# An antibody Fv against a bacterial Kre9/Knh1-like domain protein

How can an antibody cover exposed hydrophobic side chains while satisfying the charges and backbone groups between them? That is the problem posed by this site on a bacterial protein, named yeast cell wall synthesis Kre9/Knh1-like N-terminal domain-containing protein.

Target: MTIKKIALLIMLTLALQAGDSYIRIEFPNGGEVLQTGSQVRIQWRSLGANGNVAILLFKSGEQYAIIAESTPNSGAYEWKITAAMPDSGQYRLRICLLKDLRVNDFSDRDFAIKK

Starting design: VH: QVQLQESGPGLVKPSETLSLTCTVSGGSDDSDGEFAGWIRQPPGKGLEWIGSILDIENTNYNPSLKSRVTISVDTSKNQFSLKMNSMTAADTAVYYCARIMINFGNIRNNKYTFVFDYWGQGTLVTVSS VL: QSALTQPPSVSGAPGQRVAISCTGSSAKIENIGGIHWYQQLPRTAPKLLIYGNKKRPSGVPDRFSGSQSGTSASLVITGLQPEDEADYFCQSYYNKKGIVVFGTGTKVTVL

Predicted structure:
């Protein structure tokens, strides 16, 4: 177990002791190259975050589209990428808890969507 | 395209409860659910936000109206309801429902805003003794 | 929370430029994640015109533009057209309290 994994476990443990909720995006989370018109499985984990989530798409640092307005916090969502999605290497997601929008996470790095 | 339609009585007696419904339909058969706000406009005057709902546990109200307003959603029907108790002549207004788009703007911004991107055509509610 | 302050009216001839200010006192614009603008034509519902200070939804002409500086936001209409005669409202969101705030409204008259 690396020092980074140990530090992550310590931060997660401290958050649980404080009773905080969190969401953490797992995929896409940076560096991926996705294709327009394809279907991908968005993945995240959460703790203490009961209720539905919204999934938002950012392009070049600005909110661009809403992927899901309300979906169960199951840890996965099947995203059909429209064939009309602009080519870019500067996409990110944000996933937020609808009952408290302050509980959210966004992709750690940019991912690409291309034809 | 998204469409919103208000329905309910156009005339309410003083002290009675107003009950309005907003039905959301439109250009996608998307059943993910919608978010809505209620806004009113007295004749010849400005817009007054009544309240908004994103989730049964995330409903917010105008503090000046909160004691007599309830907003609810029926997600199976894409319908939003407004109930306002103890109506008076001062509550005579056009009542709008509007869809909410949640906007964080920039990815680095942890603050968000609500944008009313589609509005119903409104329904006039007159409170008359 | 008090409403956002707008001038009650502005006017201009066709082809001219008009500007509408939106000023917050207790709900400062910089704290609220952007200002939105709505056009309300006579006897119609409001329609989203600008959001996030400057973004135009599809179908809004580029002669409408928005900006924000300090505690004030501005909507600018260039090349004023007769069909721009309407009421214009700004709107903010006060995150701390979850409160939507509308501006007082501005009537634009085309001379």

Every structure and outcome here is a computer prediction, with nothing measured in a laboratory. Numbering runs sequentially along each chain. Each candidate modifies the best design so far, and its changes carry forward only where stated.

## Around the target's Leu101 and Gln63

Problem: Heavy-chain Asp32 grazes target Ser70, while Leu54 and Ile102 lean on target Leu101. What does p.Asp32Gly/p.Leu54Asp/p.Ile102His do?

Solution: It is predicted to weaken binding greatly, and no reliable pose emerges. Polar groups probably suit the target leucine poorly, though no single change can be blamed.

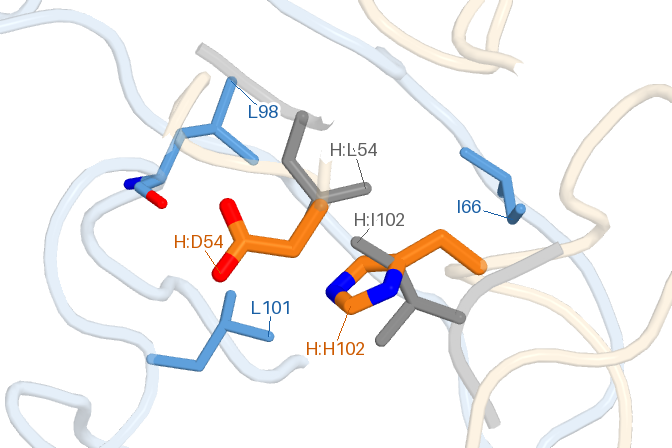
Heavy-chain p.Ile102His/p.Leu54Asp overlaid on the earlier pose, with old side chains gray, new ones orange, and target Ile66, Leu98 and Leu101 blue. Throughout, dashed lines are the polar contacts of just the one model drawn; the discussion ignores those that don't recur across predictions.

Problem: Heavy-chain Ile102 and Tyr112 both touch target Leu101. How does p.Ile102Val/p.Tyr112Trp fare?

Solution: Predicted binding weakens sharply. Trp112 reaches target Leu101 and Arg102, but Val102 retains only its backbone hydrogen bond to target Gln63. Valine may be too short to cover the leucine, or tryptophan may displace its neighbours.

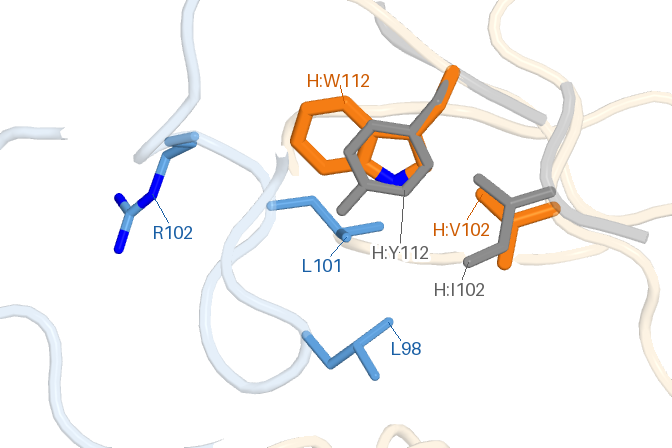
Heavy-chain p.Ile102Val/p.Tyr112Trp beside target Leu98, Leu101 and Arg102.

Problem: Heavy-chain Phe35 touches target Glu69 and Leu98. Heavy-chain Phe104 covers target Leu56, Phe58, Arg94 and Cys96 and, like neighbouring Gly105, bonds through its backbone to target Gln63. What follows from p.Phe35Leu/p.Phe104Asn/p.Gly105Lys?

Solution: This candidate is predicted to weaken binding severely and cannot be placed with confidence. Losing aromatic cover or glycine's backbone freedom could be responsible.

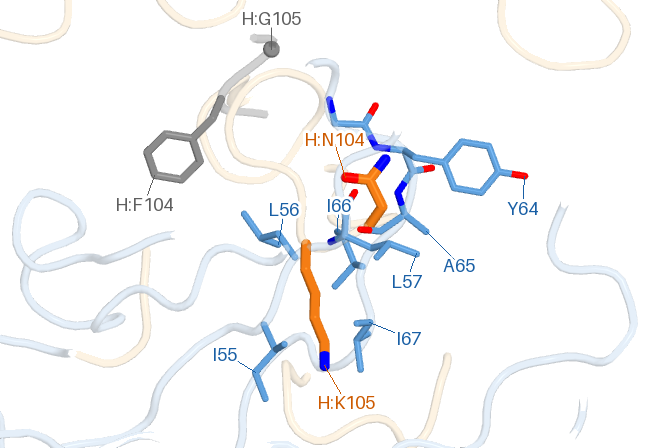
Heavy-chain p.Phe104Asn/p.Gly105Lys overlaid on the earlier pose near target Leu56, Gln63 and Tyr64.

## The Gly61 turn and the loop contacts

Problem: Light-chain Lys55 forms a salt bridge with target Glu62. What happens with p.Lys55Arg?

Solution: Predicted binding is essentially unchanged. Arginine loses the bridge and only brushes target Gln63, suggesting that this charge pair contributes little.

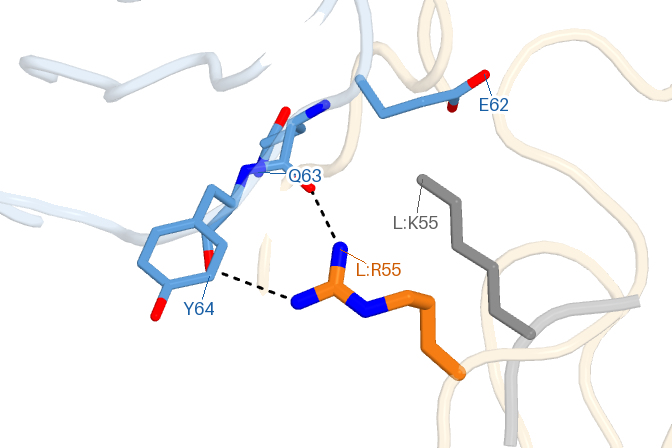
Light-chain p.Lys55Arg near target Glu62, Gln63 and Tyr64.

Problem: Heavy-chain Asn58 bonds to the backbone of target Leu98, and heavy-chain Ile107 nestles among target Phe58, Gly61, Arg92 and Phe106. What about p.Asn58His/p.Ile107Val?

Solution: The pair is predicted to weaken binding. His58 adds contacts, but Val107 loses target Phe58 and Arg92 and a backbone bond to Arg94. The smaller side chain may underfill this patch.

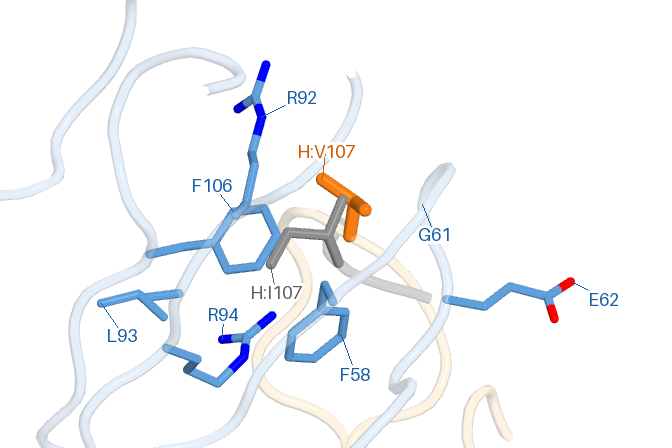
Heavy-chain p.Ile107Val among target Phe58, Gly61, Arg92 and Phe106.

Problem: Heavy-chain Asp32 scarcely reaches target Ser70. What does p.Asp32Phe do?

Solution: Modelled binding stays about level. The new residue's backbone bonds to target Glu69, but its ring finds no steady packing, which may explain the indifference.

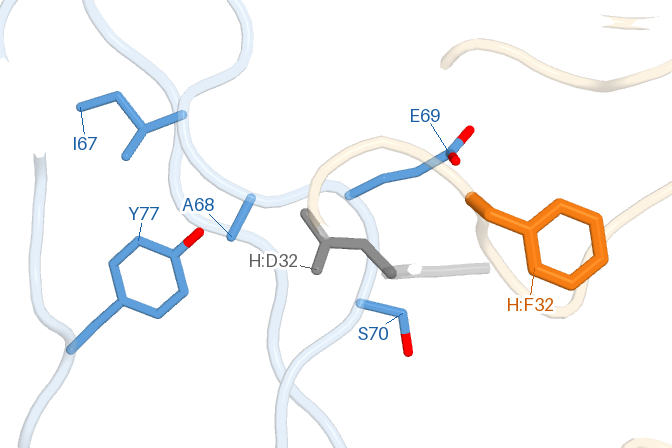
Heavy-chain p.Asp32Phe near target Glu69, Ser70 and Tyr77.

Problem: Heavy-chain Gly33 skims target Glu69, while heavy-chain Asn58 meets target Leu98 and Lys99. Where does p.Gly33Tyr/p.Asn58Gln lead?

Solution: Binding is predicted to weaken drastically, with no dependable pose. Tyrosine may crowd its loop, or the longer amide may misplace a hydrogen bond.

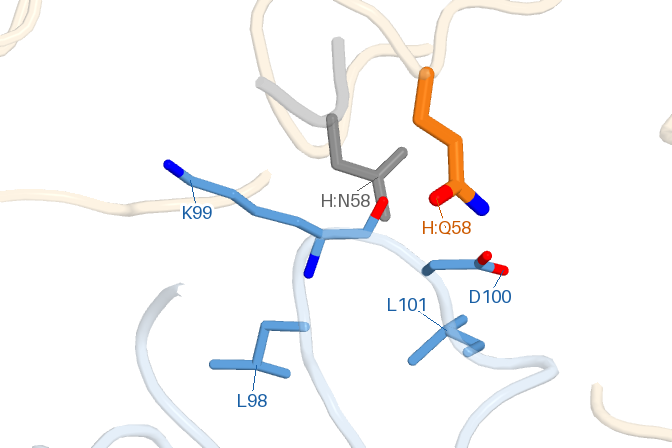
Heavy-chain p.Asn58Gln beside target Leu98, Lys99 and Leu101.

## The hydrophobic patches at Leu101 and Phe58

Problem: Heavy-chain Leu54 rests on target Leu101, and heavy-chain Ile107 on the target's Phe58 patch. How does p.Leu54Trp/p.Ile107Phe fare?

Solution: It is predicted to weaken binding. Phe107 preserves the packing but loses the backbone bond to target Arg94, while Trp54 leaves target Leu101 and merely grazes Leu98. One or both rings probably fit poorly.

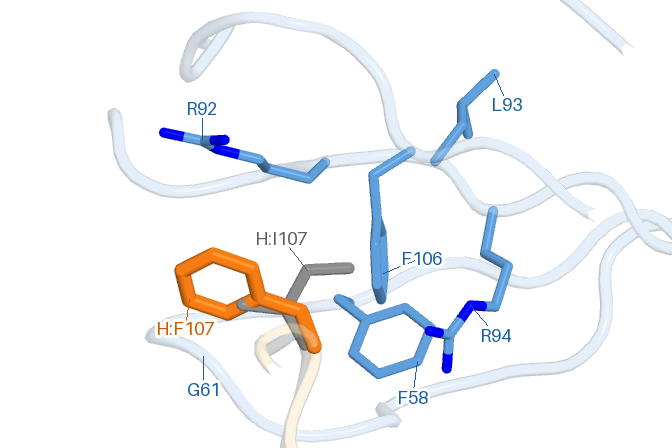
Heavy-chain p.Ile107Phe among target Phe58, Arg92, Arg94 and Phe106.

Problem: With heavy-chain Leu54 against target Leu101 and heavy-chain Asn103 just reaching target Gln63, what does p.Leu54Tyr/p.Asn103Gly do?

Solution: Predicted binding weakens greatly, and the pose becomes uncertain. Every replacement of Leu54 has accompanied a loss, suggesting that its shape matters, though none came alone. Glycine may also loosen CDR-H3.

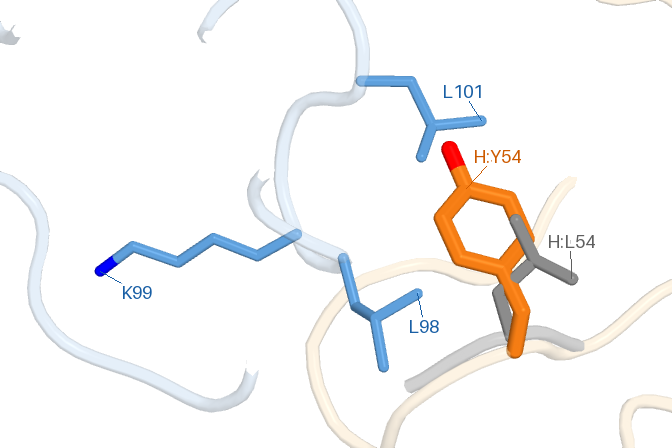
Heavy-chain p.Leu54Tyr overlaid on the earlier pose near target Leu98, Lys99 and Leu101.

Problem: Heavy-chain Phe35 lies against target Glu69 and Leu98, and heavy-chain Phe104 against target Leu56, Phe58, Arg94 and Cys96. What comes of p.Phe35Leu/p.Phe104Trp?

Solution: This candidate is predicted to strengthen binding and becomes the best design so far. Leu35 retains target Leu98, while Trp104 keeps the old ring's partners and adds target Asn104. The broader indole plausibly covers the strands better, although its effect is not isolated.

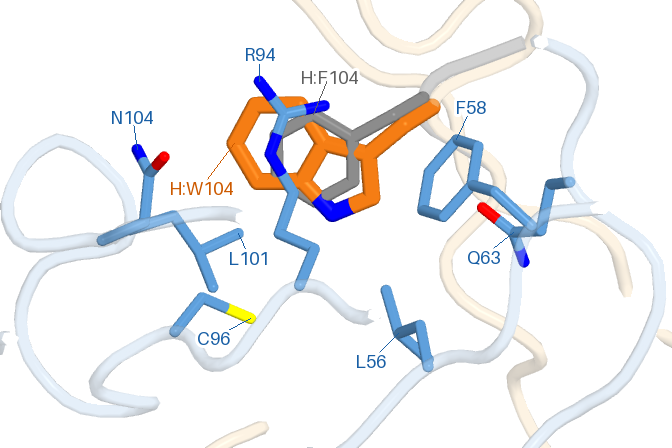
Heavy-chain p.Phe104Trp against target Leu56, Phe58, Arg94, Cys96 and Asn104.

## The polar rim

Problem: In the heavy chain, Ser31 brushes target Pro72, Ile102 meets target Gln63 and Leu101, and Asn110 has no lasting partner. What does p.Ser31Tyr/p.Ile102Ser/p.Asn110Trp do?

Solution: Much weaker binding is predicted, without a trustworthy pose. As with histidine and valine, replacing Ile102 may uncover the target leucine, though the added rings could also interfere.

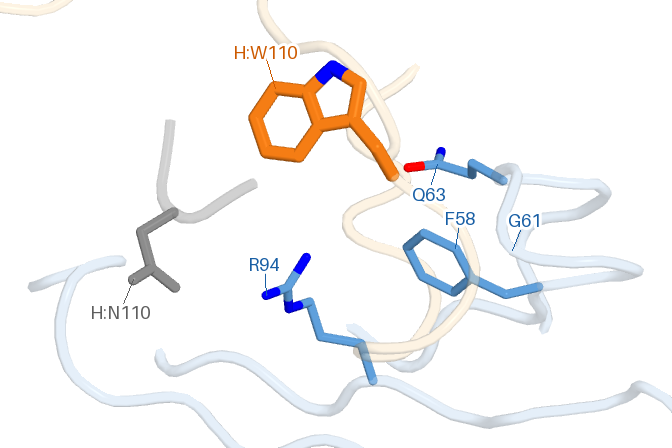
Heavy-chain p.Asn110Trp overlaid on the earlier pose near target Phe58, Gln63 and Arg94.

Problem: In the heavy chain, Leu35 touches target Leu98, Asn103 skims target Gln63, and Asn110 remains free. What about p.Leu35Tyr/p.Asn103Gln/p.Asn110Asp?

Solution: The set is predicted to weaken binding greatly. All three gain contacts, including a salt bridge from Asp110 to target Arg94, yet heavy-chain Gly105 and Asn106 lose their hydrogen bonds along target Gly61 to Gln63. The local gains may pull CDR-H3 out of alignment.

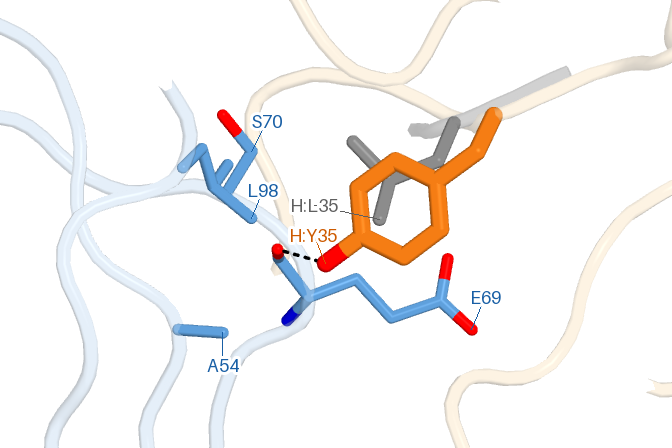
Heavy-chain p.Leu35Tyr near target Glu69, Ser70 and Leu98.

Problem: Heavy-chain Asn106 hydrogen-bonds to target Glu62 and the Gly61 backbone. What follows from p.Asn106Tyr?

Solution: The change is predicted to strengthen binding and is kept. Tyrosine gives up both bonds and lies against target Glu62. Exposed hydrogen bonds compete with water, so covering this surface may be worth more.

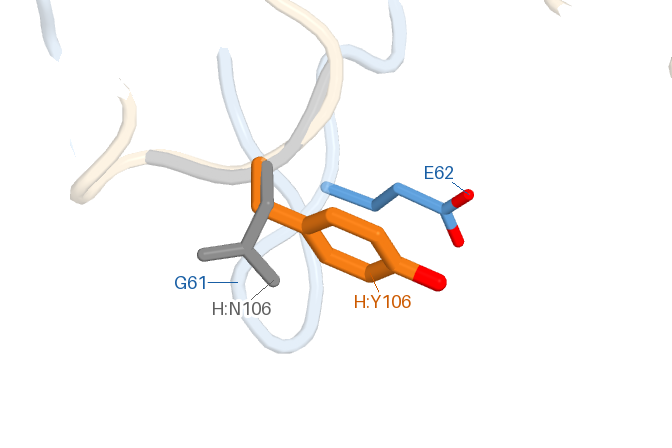
Heavy-chain p.Asn106Tyr beside target Gly61 and Glu62.

Problem: Heavy-chain Glu34 sits near the like-charged target Glu69, heavy-chain Asn103 grazes target Gln63, and light-chain Gly34 makes no stable contact. How does heavy-chain p.Glu34Ile/p.Asn103Tyr fare with light-chain p.Gly34Gln?

Solution: Together they are predicted to strengthen binding, and all carry forward. Tyr103 settles against target Gln63, while neither residue 34 holds a steady contact. Heavy-chain Asp30 bonds to target Tyr77, and heavy-chain Asp32 shifts its bonds to target Asn52 and Ser70. Reduced repulsion and added packing may both contribute.

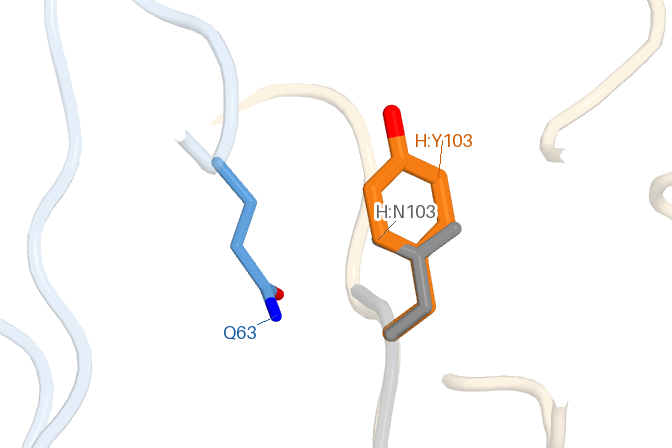
Heavy-chain p.Asn103Tyr beside target Gln63.

## The whole interface

The best design overall combines heavy-chain p.Glu34Ile/p.Phe35Leu/p.Asn103Tyr/p.Phe104Trp/p.Asn106Tyr with light-chain p.Gly34Gln, and is predicted to bind far more strongly than the start.

Final design: VH: QVQLQESGPGLVKPSETLSLTCTVSGGSDDSDGILAGWIRQPPGKGLEWIGSILDIENTNYNPSLKSRVTISVDTSKNQFSLKMNSMTAADTAVYYCARIMIYWGYIRNNKYTFVFDYWGQGTLVTVSS VL: QSALTQPPSVSGAPGQRVAISCTGSSAKIENIGQIHWYQQLPRTAPKLLIYGNKKRPSGVPDRFSGSQSGTSASLVITGLQPEDEADYFCQSYYNKKGIVVFGTGTKVTVL

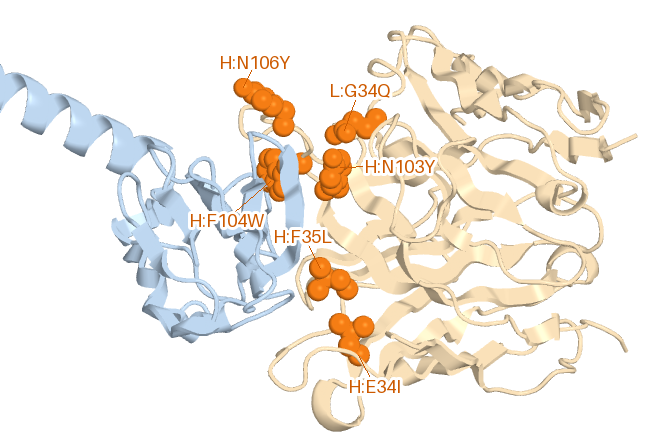
The final complex, with the target pale blue, the binder pale orange and side chains that differ from the start as orange spheres.

The predictions favor an interface carried by heavy-chain CDR-H3, with a broad aromatic at 104, isoleucine at 107, tyrosines at 103 and 106, and backbone bonds to target Gly61, Gln63 and Arg94. They also favor surrounding target Leu101 with heavy-chain Leu54, Ile102, Tyr112 and Phe114, and meeting target Leu98 with heavy-chain Leu35 and Asn58. An uncharged heavy-chain residue 34 appears to suit the neighbourhood of target Glu69. Among the retained changes, only heavy-chain Tyr106 is supported on its own.

The predictions argue against polar or smaller replacements in the hydrophobic contacts at heavy-chain 102, 104 and 107, against rings or acid at heavy-chain 54, and against new side-chain contacts that cost CDR-H3 its backbone pairing with the target.